Scientist: The target is a GyrI-like domain-containing protein from Streptomyces: MEPYTMPLAPLEALDAPPVAVEVVLLRHDPAEGFTYRQLATTLRRGMRPDQAARSLALLGEGDDTHVVHSTSWRTTRQGGITLTYLVHPDPAPGRPGIPLPEPHVIAYASRPGHPTPQGLEMGHVVAHAVRHLAFLEGSDPAIATHPELVRSLRSLPATTAGEIPYA

The starting binder is a nanobody: QLQLVESGGGLVQAGGSMRLSCAASGTLGPDVMGWHRQAPGKQRELVARISFDGTDYDDSVKGRFTISRDNTKNTVYLQMNSLKVEDTAVYYCAASFVIDDYDKDYFDYWGQGTQVTVSS

Modelled complex:
């Protein structure tokens, strides 16, 4: 009598934590400052994180009118990983957004190369993403060729430029 | 390209229990599933939702209702205990491939609804 056995499962069949991609859809308004929306989806097999980020933002892979840029990652309460991307400008600016109250407040990892600290509020994740892009503005063509984003980043207080938490 | 098939509704006495089921069919499993309800003359409201990030419940059902999901079957369940006459409504299964933690009412796909009637 043969036992009822299953073959070794593929890695995805194991109870592994999910990898998610989130996008921060950023807006800047002179009267209201920075506001954002946040969307997320599970990263599917065979899909690159940047493809998932563009899909969440309803942008095509060839779109060069919006910045789509990775900024950070963190663990989730369920033990998974979330990869954070920033998109600017928000492709749907009419949707309700969340004010970013203090874009100069940045949470720091205790050691280089570690993920964003546990327990962060979403506003801190967004503030870190904004500061990360501000740090890259002078050296990364993907950012430098988008004058609307560059103007928004340059509105940040000078004392916080370049203070970027380790990813 | 996602279809939602609800089952489990019907008539139940106050204080009783009922379990709703909703199977999602399609090539990809949705990232978030949930239940809304609409009582006569009222707006549709979120009852519960579940994703990899956890669960969310309307305050009126906390402690009485439990949402759970079988990912291998892409089926969501709503266990409703200690039912009240106020729980009488059409219950709609909902799903999306996008999780919106700010707008928790956001769903792309909806079932046809199943009537739950709680008699006194």
């Amino acid at each position: 009598m043969e036992p009822y056995t299953m073959p070794l499962a593929p890695l995805e069949a194991l109870d592994a934590p999910p990898v998610a991609v989130e996008v921060v859809l950023l807006r800047h308004d002179p009267a209201e400052g920075f506001t954002y929306r946040q969307l997320a989806t599970t990263l599917r097999r065979g899909m690159r994180p940047d493809q998932a980020a563009r899909s969440l933002a309803l942008l095509g892979e060839g779109d060069d009118t919006h910045v789509v840029h990775s900024t950070s990652w963190r663990t989730t309460r369920q033990g998974g990983i979330t990869l954070t991307y920033l998109v600017h400008p928000d492709p749907a600016p009419g949707r309700p957004g969340i004010p970013l109250p203090e874009p100069h407040v940045i949470a720091y990892a205790s050691r280089p190369g570690h993920p964003t600290p546990q327990g962060l509020e979403m506003g801190h994740v967004v503030a870190h993403a904004v500061r990360h892009l501000a740090f890259l503005e002078g050296s990364d063509p993907a950012i430098a060729t988008h004058p609307e984003l560059v103007r928004s980043l340059r509105s940040l207080p000078a004392t916080t430029a370049g203070e970027i938490p380790y990813a | 390209q996602l279809q939602l098939v609800e089952s489990g509704g019907g008539l139940v006495q106050a204080g009783g229990s009922m379990r709703l089921s909703c199977a999602a069919s399609g090539t990809l499993g949705p990232d978030v599933m949930g239940w809304h309800r609409q009582a006569p003359g009222k707006q549709r409201e979120l009852v519960a939702r579940i994703s990899f990030d956890g669960t969310d419940y309307d305050d009126s059902v906390k402690g009485r209702f439990t949402i759970s999901r079988d990912n291998t079957k892409n089926t969501v369940y709503l266990q409703m205990n200690s039912l009240k006459v106020e729980d009488t409504a059409v219950y709609y299964c909902a799903a999306s491939f996008v999780i919106d933690d700010y707008d928790k009412d956001y769903f792309d796909y909806w079932g046809q609804g199943t009537q739950v009637t709680v008699s006194s």

Where do they meet?

Colleague: Mainly along the target strand from Tyr36 to Thr42. The binder's CDR3 loop pairs with its backbone and reaches target Leu56, Arg95 and Ile98. CDR1 meets target Thr41, Thr42 and Arg44, while CDR2 rests on target Pro18 and Ala20. Numbering is sequential along each chain, not by an antibody scheme. All structures and binding changes here are computed, with no measurement to confirm them.

Scientist: Call the best design so far the template. What does F97Y+D103L do to it?

Colleague: Binder Phe97 hydrogen-bonds through its backbone to target Thr41, and binder Asp103 forms a salt bridge with target Arg95. The modelled interaction is about unchanged, so the template stays. Tyrosine keeps the backbone bond, while leucine only grazes Arg95, suggesting that this bridge is dispensable.

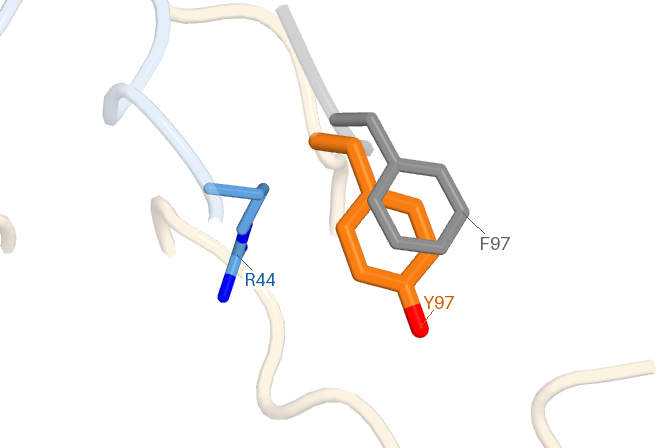
F97Y near target Arg44, with the old side chain gray, the new one orange and target residues blue. In every panel, a dashed line is a polar contact in that particular model; the text counts only contacts that most of the models share.

Scientist: And V98T+D100N?

Colleague: Binder Val98 lies against target Leu39 and Leu56; binder Asp100 touches that same Leu39 and pairs with target Arg95. The modelled interaction gets weaker. No reliable pose emerges, but a hydroxyl among leucines or the lost charge could be responsible.

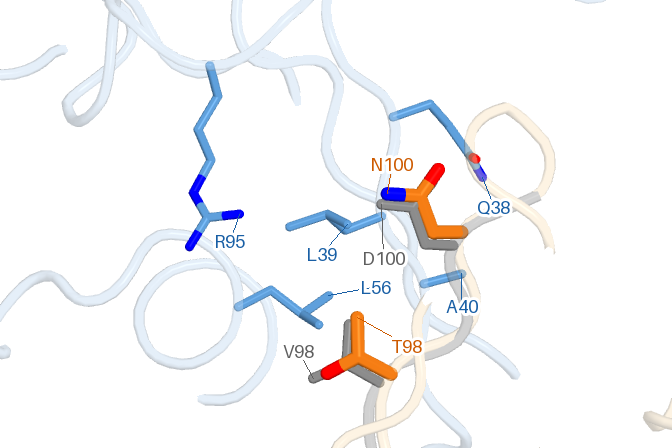
V98T+D100N with target Leu39, Leu56 and Arg95.

Scientist: What happens with F52T+V98F?

Colleague: Binder Phe52 covers target Pro18 and Ala20, and the valine meets the two target leucines. The modelled interface deteriorates sharply, and the binder cannot be placed with confidence. Phenylalanine may crowd the leucines, or threonine may cover too little surface.

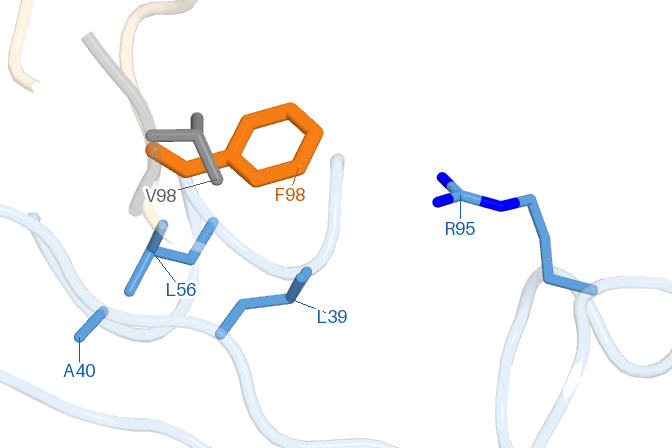
V98F beside target Leu39 and Leu56.

Scientist: How about D31Y+D103K?

Colleague: Binder Asp31 hydrogen-bonds to target Thr41 and Thr42 and pairs with target Arg44, as binder Asp103 does with target Arg95. Here the modelled interaction gets much weaker. The pose is uncertain, but losing the Asp31 network probably hurts, and lysine may repel the arginine.

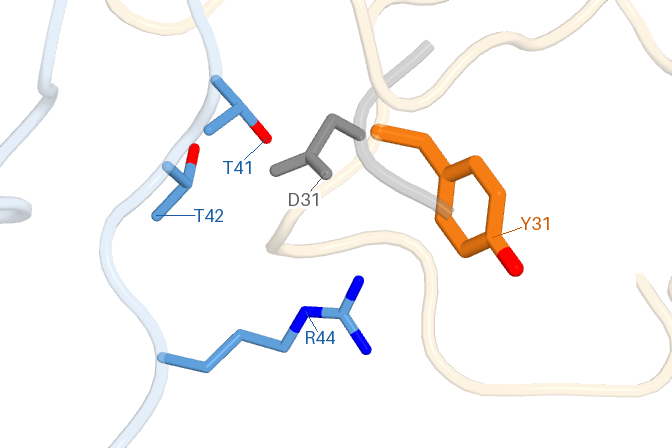
D31Y with target Thr41, Thr42 and Arg44.

Scientist: And the trial with V98K+Y106F?

Colleague: Binder Val98 sits on the target leucines, and binder Tyr106 just brushes target Arg95. The modelled interaction weakens. New contacts can't be trusted, but placing a charge on a hydrophobic patch is likely to be costly.

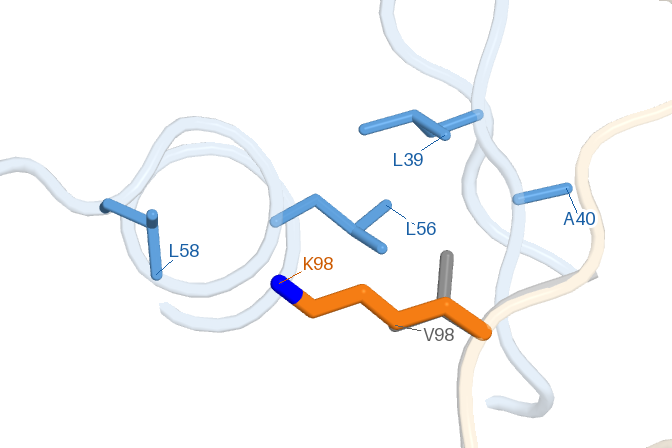
V98K beside target Leu39, Leu56 and Leu58.

Scientist: What about G54S+D100E?

Colleague: Binder Gly54 skims target Gln78, and binder Asp100 contacts target Leu39 and Arg95. With this pair the modelled interface deteriorates, leaving no clear pose. The loop may need glycine's flexibility, or glutamate may fit less well in this template.

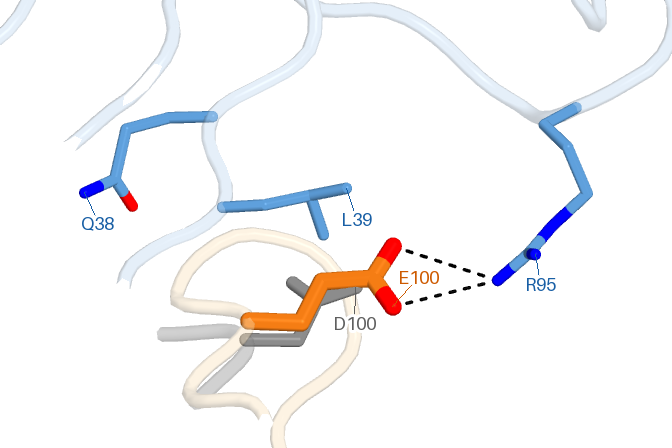
D100E near target Gln38, Leu39 and Arg95.

Scientist: What does L28Q+D31L give?

Colleague: Binder Leu28 has no consistent partner, while binder Asp31 holds its polar network with target Thr41, Thr42 and Arg44. The result is a large deterioration of the modelled interface, with no dependable pose. A leucine side chain offers neither hydrogen bonds nor charge, a plausible cause, though the two replacements aren't separated.

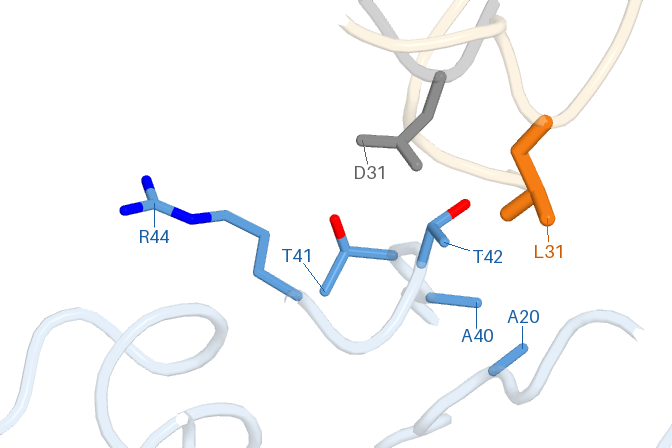
D31L facing target Thr41, Thr42 and Arg44.

Scientist: How does V98I+Y102L fare?

Colleague: Binder Val98 touches the target leucines, and binder Tyr102 leans on target Ile98. The modelled interaction holds about steady, and the start remains the template. Isoleucine keeps both leucine contacts, and the new leucine meets target Gly97 and Ile98. Similar hydrophobic packing seems to serve equally well.

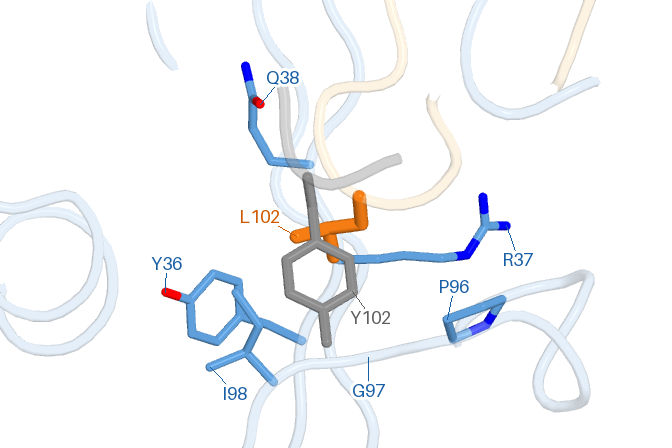
Y102L beside target Gly97 and Ile98.

Scientist: And I99L+Y102N?

Colleague: Binder Ile99 rests on target Ala40, their backbones hydrogen-bonded, while the tyrosine touches target Ile98. The modelled interface improves, making this the template. Leucine preserves the Ala40 contacts. Binder Asn102 lies against target Arg37 and Ile98 and hydrogen-bonds to the backbone of target Gln38, and binder Phe52 gains contacts with target Ala40, Thr41 and Thr42. The added bond to the strand may help, although neither replacement is tested alone.

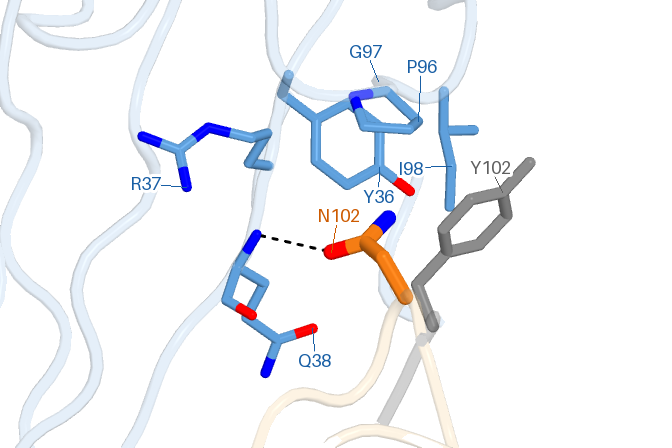
Y102N with target Arg37, Gln38 and Ile98.

Scientist: What does D31Y+F52D do from there?

Colleague: Binder Asp31 holds target Thr41, Thr42 and Arg44; binder Phe52 now covers target Ala20 and Ala40 through Thr42. The modelled interaction gets weaker. The binder shifts: its Tyr31 meets target Ala40, its Asp52 makes only glancing contact, and its Leu28 settles on target Thr41, Met47 and Ser55. Backbone bonds to target Arg44 and Thr41 vanish, as does packing on target Leu56. The old pair apparently helps keep the loops aligned.

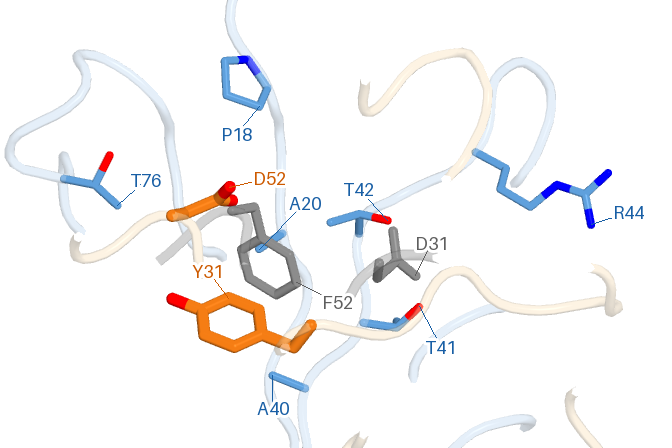
D31Y+F52D with target Pro18, Ala20, Ala40, Thr42 and Arg44.

Scientist: How about L99I+D101N?

Colleague: Binder Leu99 and Asp101 touch target Ala40 and Gln38 respectively, each with a bond between backbones. The modelled interaction gets stronger, and both replacements enter the template. Those contacts persist, and binder Asn101 adds a hydrogen bond to Gln38, which may explain the gain. Elsewhere, binder Asp103 regains its bridge to target Arg95, while binder Phe52 leaves target Ala40 and Thr42.

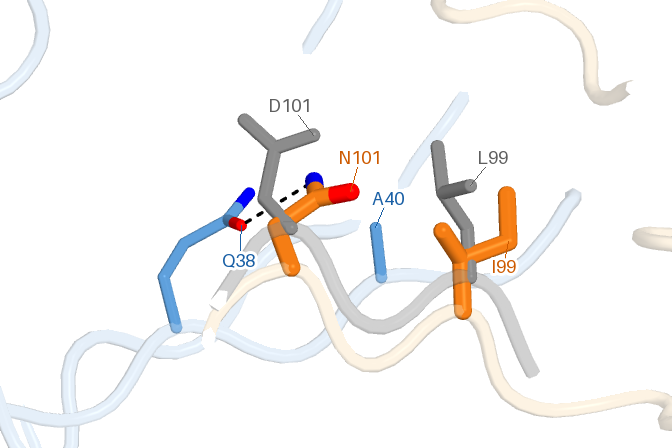
L99I+D101N alongside target Gln38 and Ala40.

Scientist: And F52L+N102Y?

Colleague: Binder Phe52 touches target Ala20, and binder Asn102 engages target Arg37, Gln38 and Ile98. This trial weakens the modelled interaction. Leucine meets target Pro18 instead, and tyrosine keeps only Ile98. Binder Asn101 also loses its bonds to Gln38, and binder Asp100 its salt bridge, so the bulky ring may unsettle neighbouring CDR3 residues.

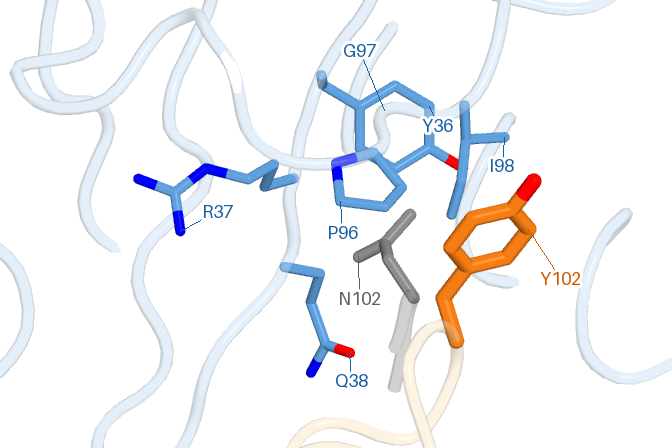
N102Y near target Arg37, Gln38 and Ile98.

Scientist: What comes of D31F+N101Y?

Colleague: Binder Asp31 has its polar network, and binder Asn101 bonds to target Gln38. The modelled interface deteriorates. Phenylalanine lies on target Ala40, Thr41 and Thr42 without polar bonds. Tyrosine keeps the backbone bond to Gln38 and reaches Ala40, but drops the extra hydrogen bond, and binder Asp103 loses its bridge. Given the earlier trials, removing Asp31 is the likelier cause.

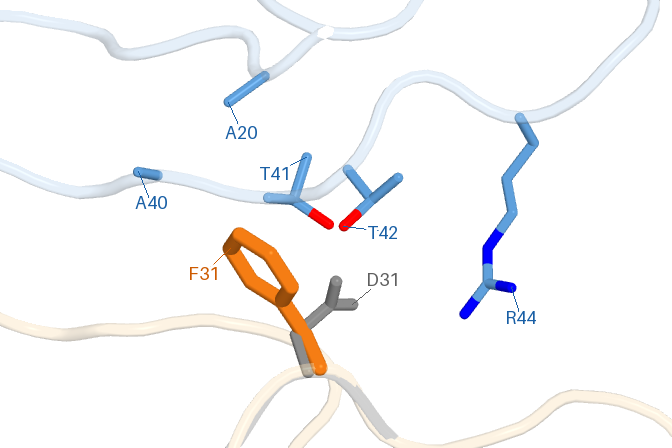
D31F with target Ala40, Thr41, Thr42 and Arg44.

Scientist: What about G29K+N102D?

Colleague: The backbone of binder Gly29 bonds to target Arg44, while binder Asn102 touches target Arg37 and Ile98 and bonds to target Gln38. The modelled interaction comes out weaker. Yet both new residues keep those contacts, so the contacts don't explain the loss.

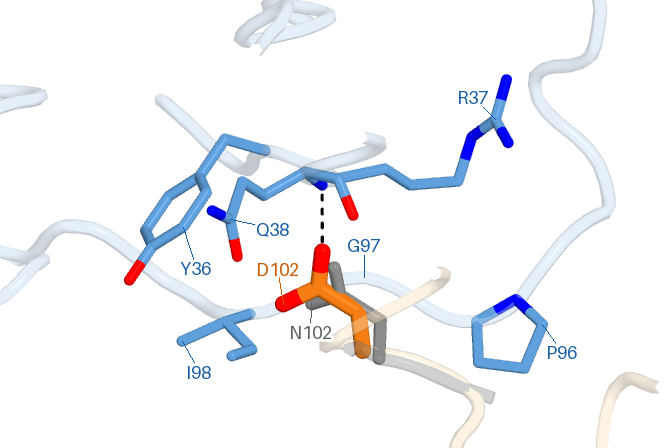
N102D beside target Arg37, Gln38 and Ile98.

Scientist: And I99P+Y106L?

Colleague: Binder Ile99 pairs with the backbone of target Ala40, and binder Tyr106 hardly reaches target Arg95. The modelled interface deteriorates greatly, with no trustworthy pose. Proline lacks an amide hydrogen and restricts the backbone, so it probably disrupts the strand pairing.

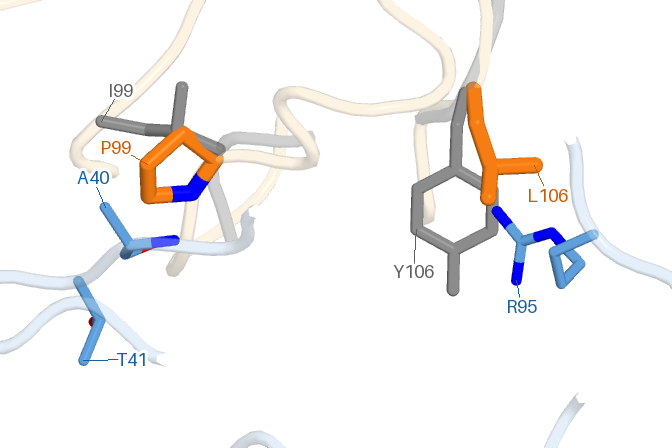
I99P+Y106L laid onto the template's pose, with target Ala40, Thr41 and Arg95.

Scientist: How does G29A+N101D turn out?

Colleague: Binder Gly29 bonds to target Arg44, and binder Asn101 to target Gln38. The modelled interaction gets weaker. Alanine keeps its backbone bond, but aspartate nearly loses touch with Gln38, suggesting that a neutral residue suits this position better.

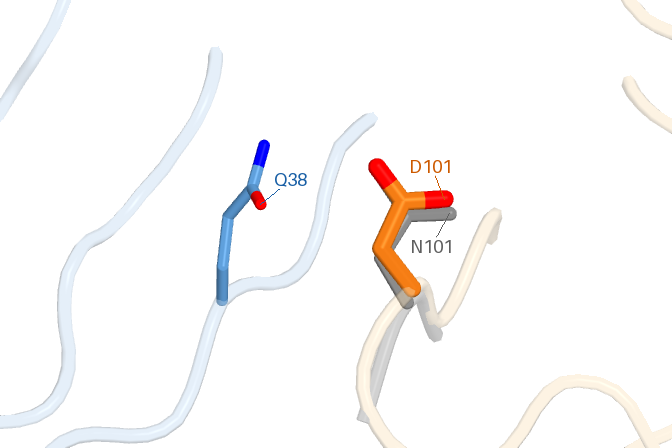
N101D next to target Gln38.

Scientist: What does D100E+Y106E do?

Colleague: Binder Asp100 touches target Leu39 and pairs with target Arg95, which binder Tyr106 only grazes. There is little change in the modelled interface, and the template stays. The glutamates reproduce those contacts, and binder Asn102 gains a bond to the backbone of target Pro96. Either acid seems acceptable at 100, which casts some suspicion on G54S in the earlier pairing.

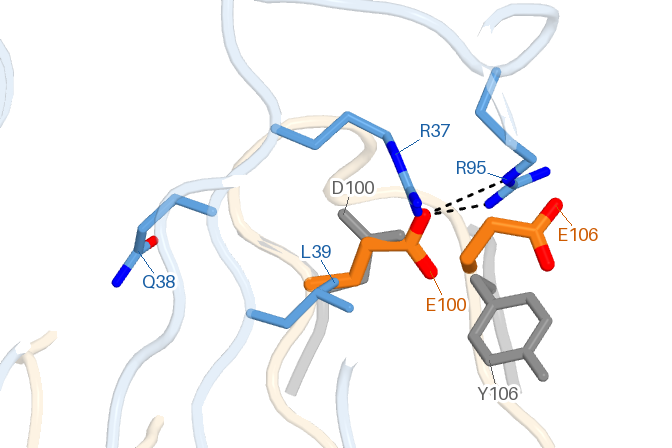
D100E+Y106E with target Leu39 and Arg95.

Scientist: And G29P+N101Y?

Colleague: Again, binder Gly29 bonds to target Arg44 and binder Asn101 to target Gln38. The modelled interaction gets stronger, giving a new template. Both backbone bonds survive, and tyrosine trades the extra hydrogen bond for packing across target Gln38, Leu39 and Ala40. That broader coverage may help, and proline may stiffen CDR1, but their shares can't be separated.

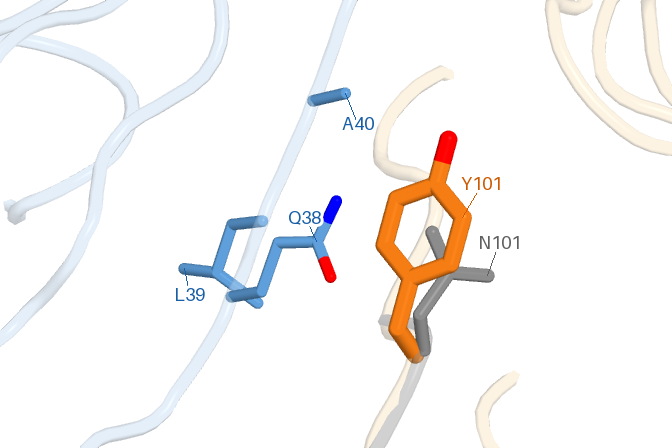
N101Y along target Gln38, Leu39 and Ala40.

Scientist: Which design is best overall?

Colleague: That one, which differs from the start by G29P+D101Y+Y102N. Its modelled interaction is far stronger than the start's, and its interface is predicted with confidence. Its sequence is: QLQLVESGGGLVQAGGSMRLSCAASGTLPPDVMGWHRQAPGKQRELVARISFDGTDYDDSVKGRFTISRDNTKNTVYLQMNSLKVEDTAVYYCAASFVIDYNDKDYFDYWGQGTQVTVSS

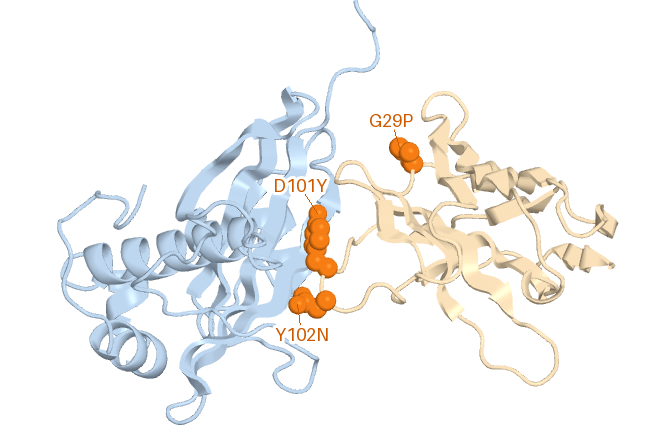
The final complex, with the target pale blue, the binder pale orange and side chains that differ from the start as orange spheres.

Scientist: So what does this target want from a binder?

Colleague: The predictions favor backbone bonds along the target strand, from binder positions 97, 99 and 101 to target Thr41, Ala40 and Gln38. At one end they favor binder Asp31, facing target Thr41, Thr42 and Arg44; every variant without it fares worse. At the other they favor binder Asn102, a small neutral amide that reaches the target backbone.

In between, binder position 98 suits valine or isoleucine against target Leu39 and Leu56, 99 suits isoleucine or leucine, 100 an acid for target Arg95, and 101 a neutral residue, with tyrosine in the best design. That design also has Pro29 and keeps Phe52 on target Ala20, while binder positions 103 and 106 seem less important.

Since replacements come in pairs, individual preferences are inferences. With that caution, the predictions argue against removing binder Asp31 or Phe52, putting a polar, charged or aromatic side chain at 98, or interrupting the paired backbone with proline at 99.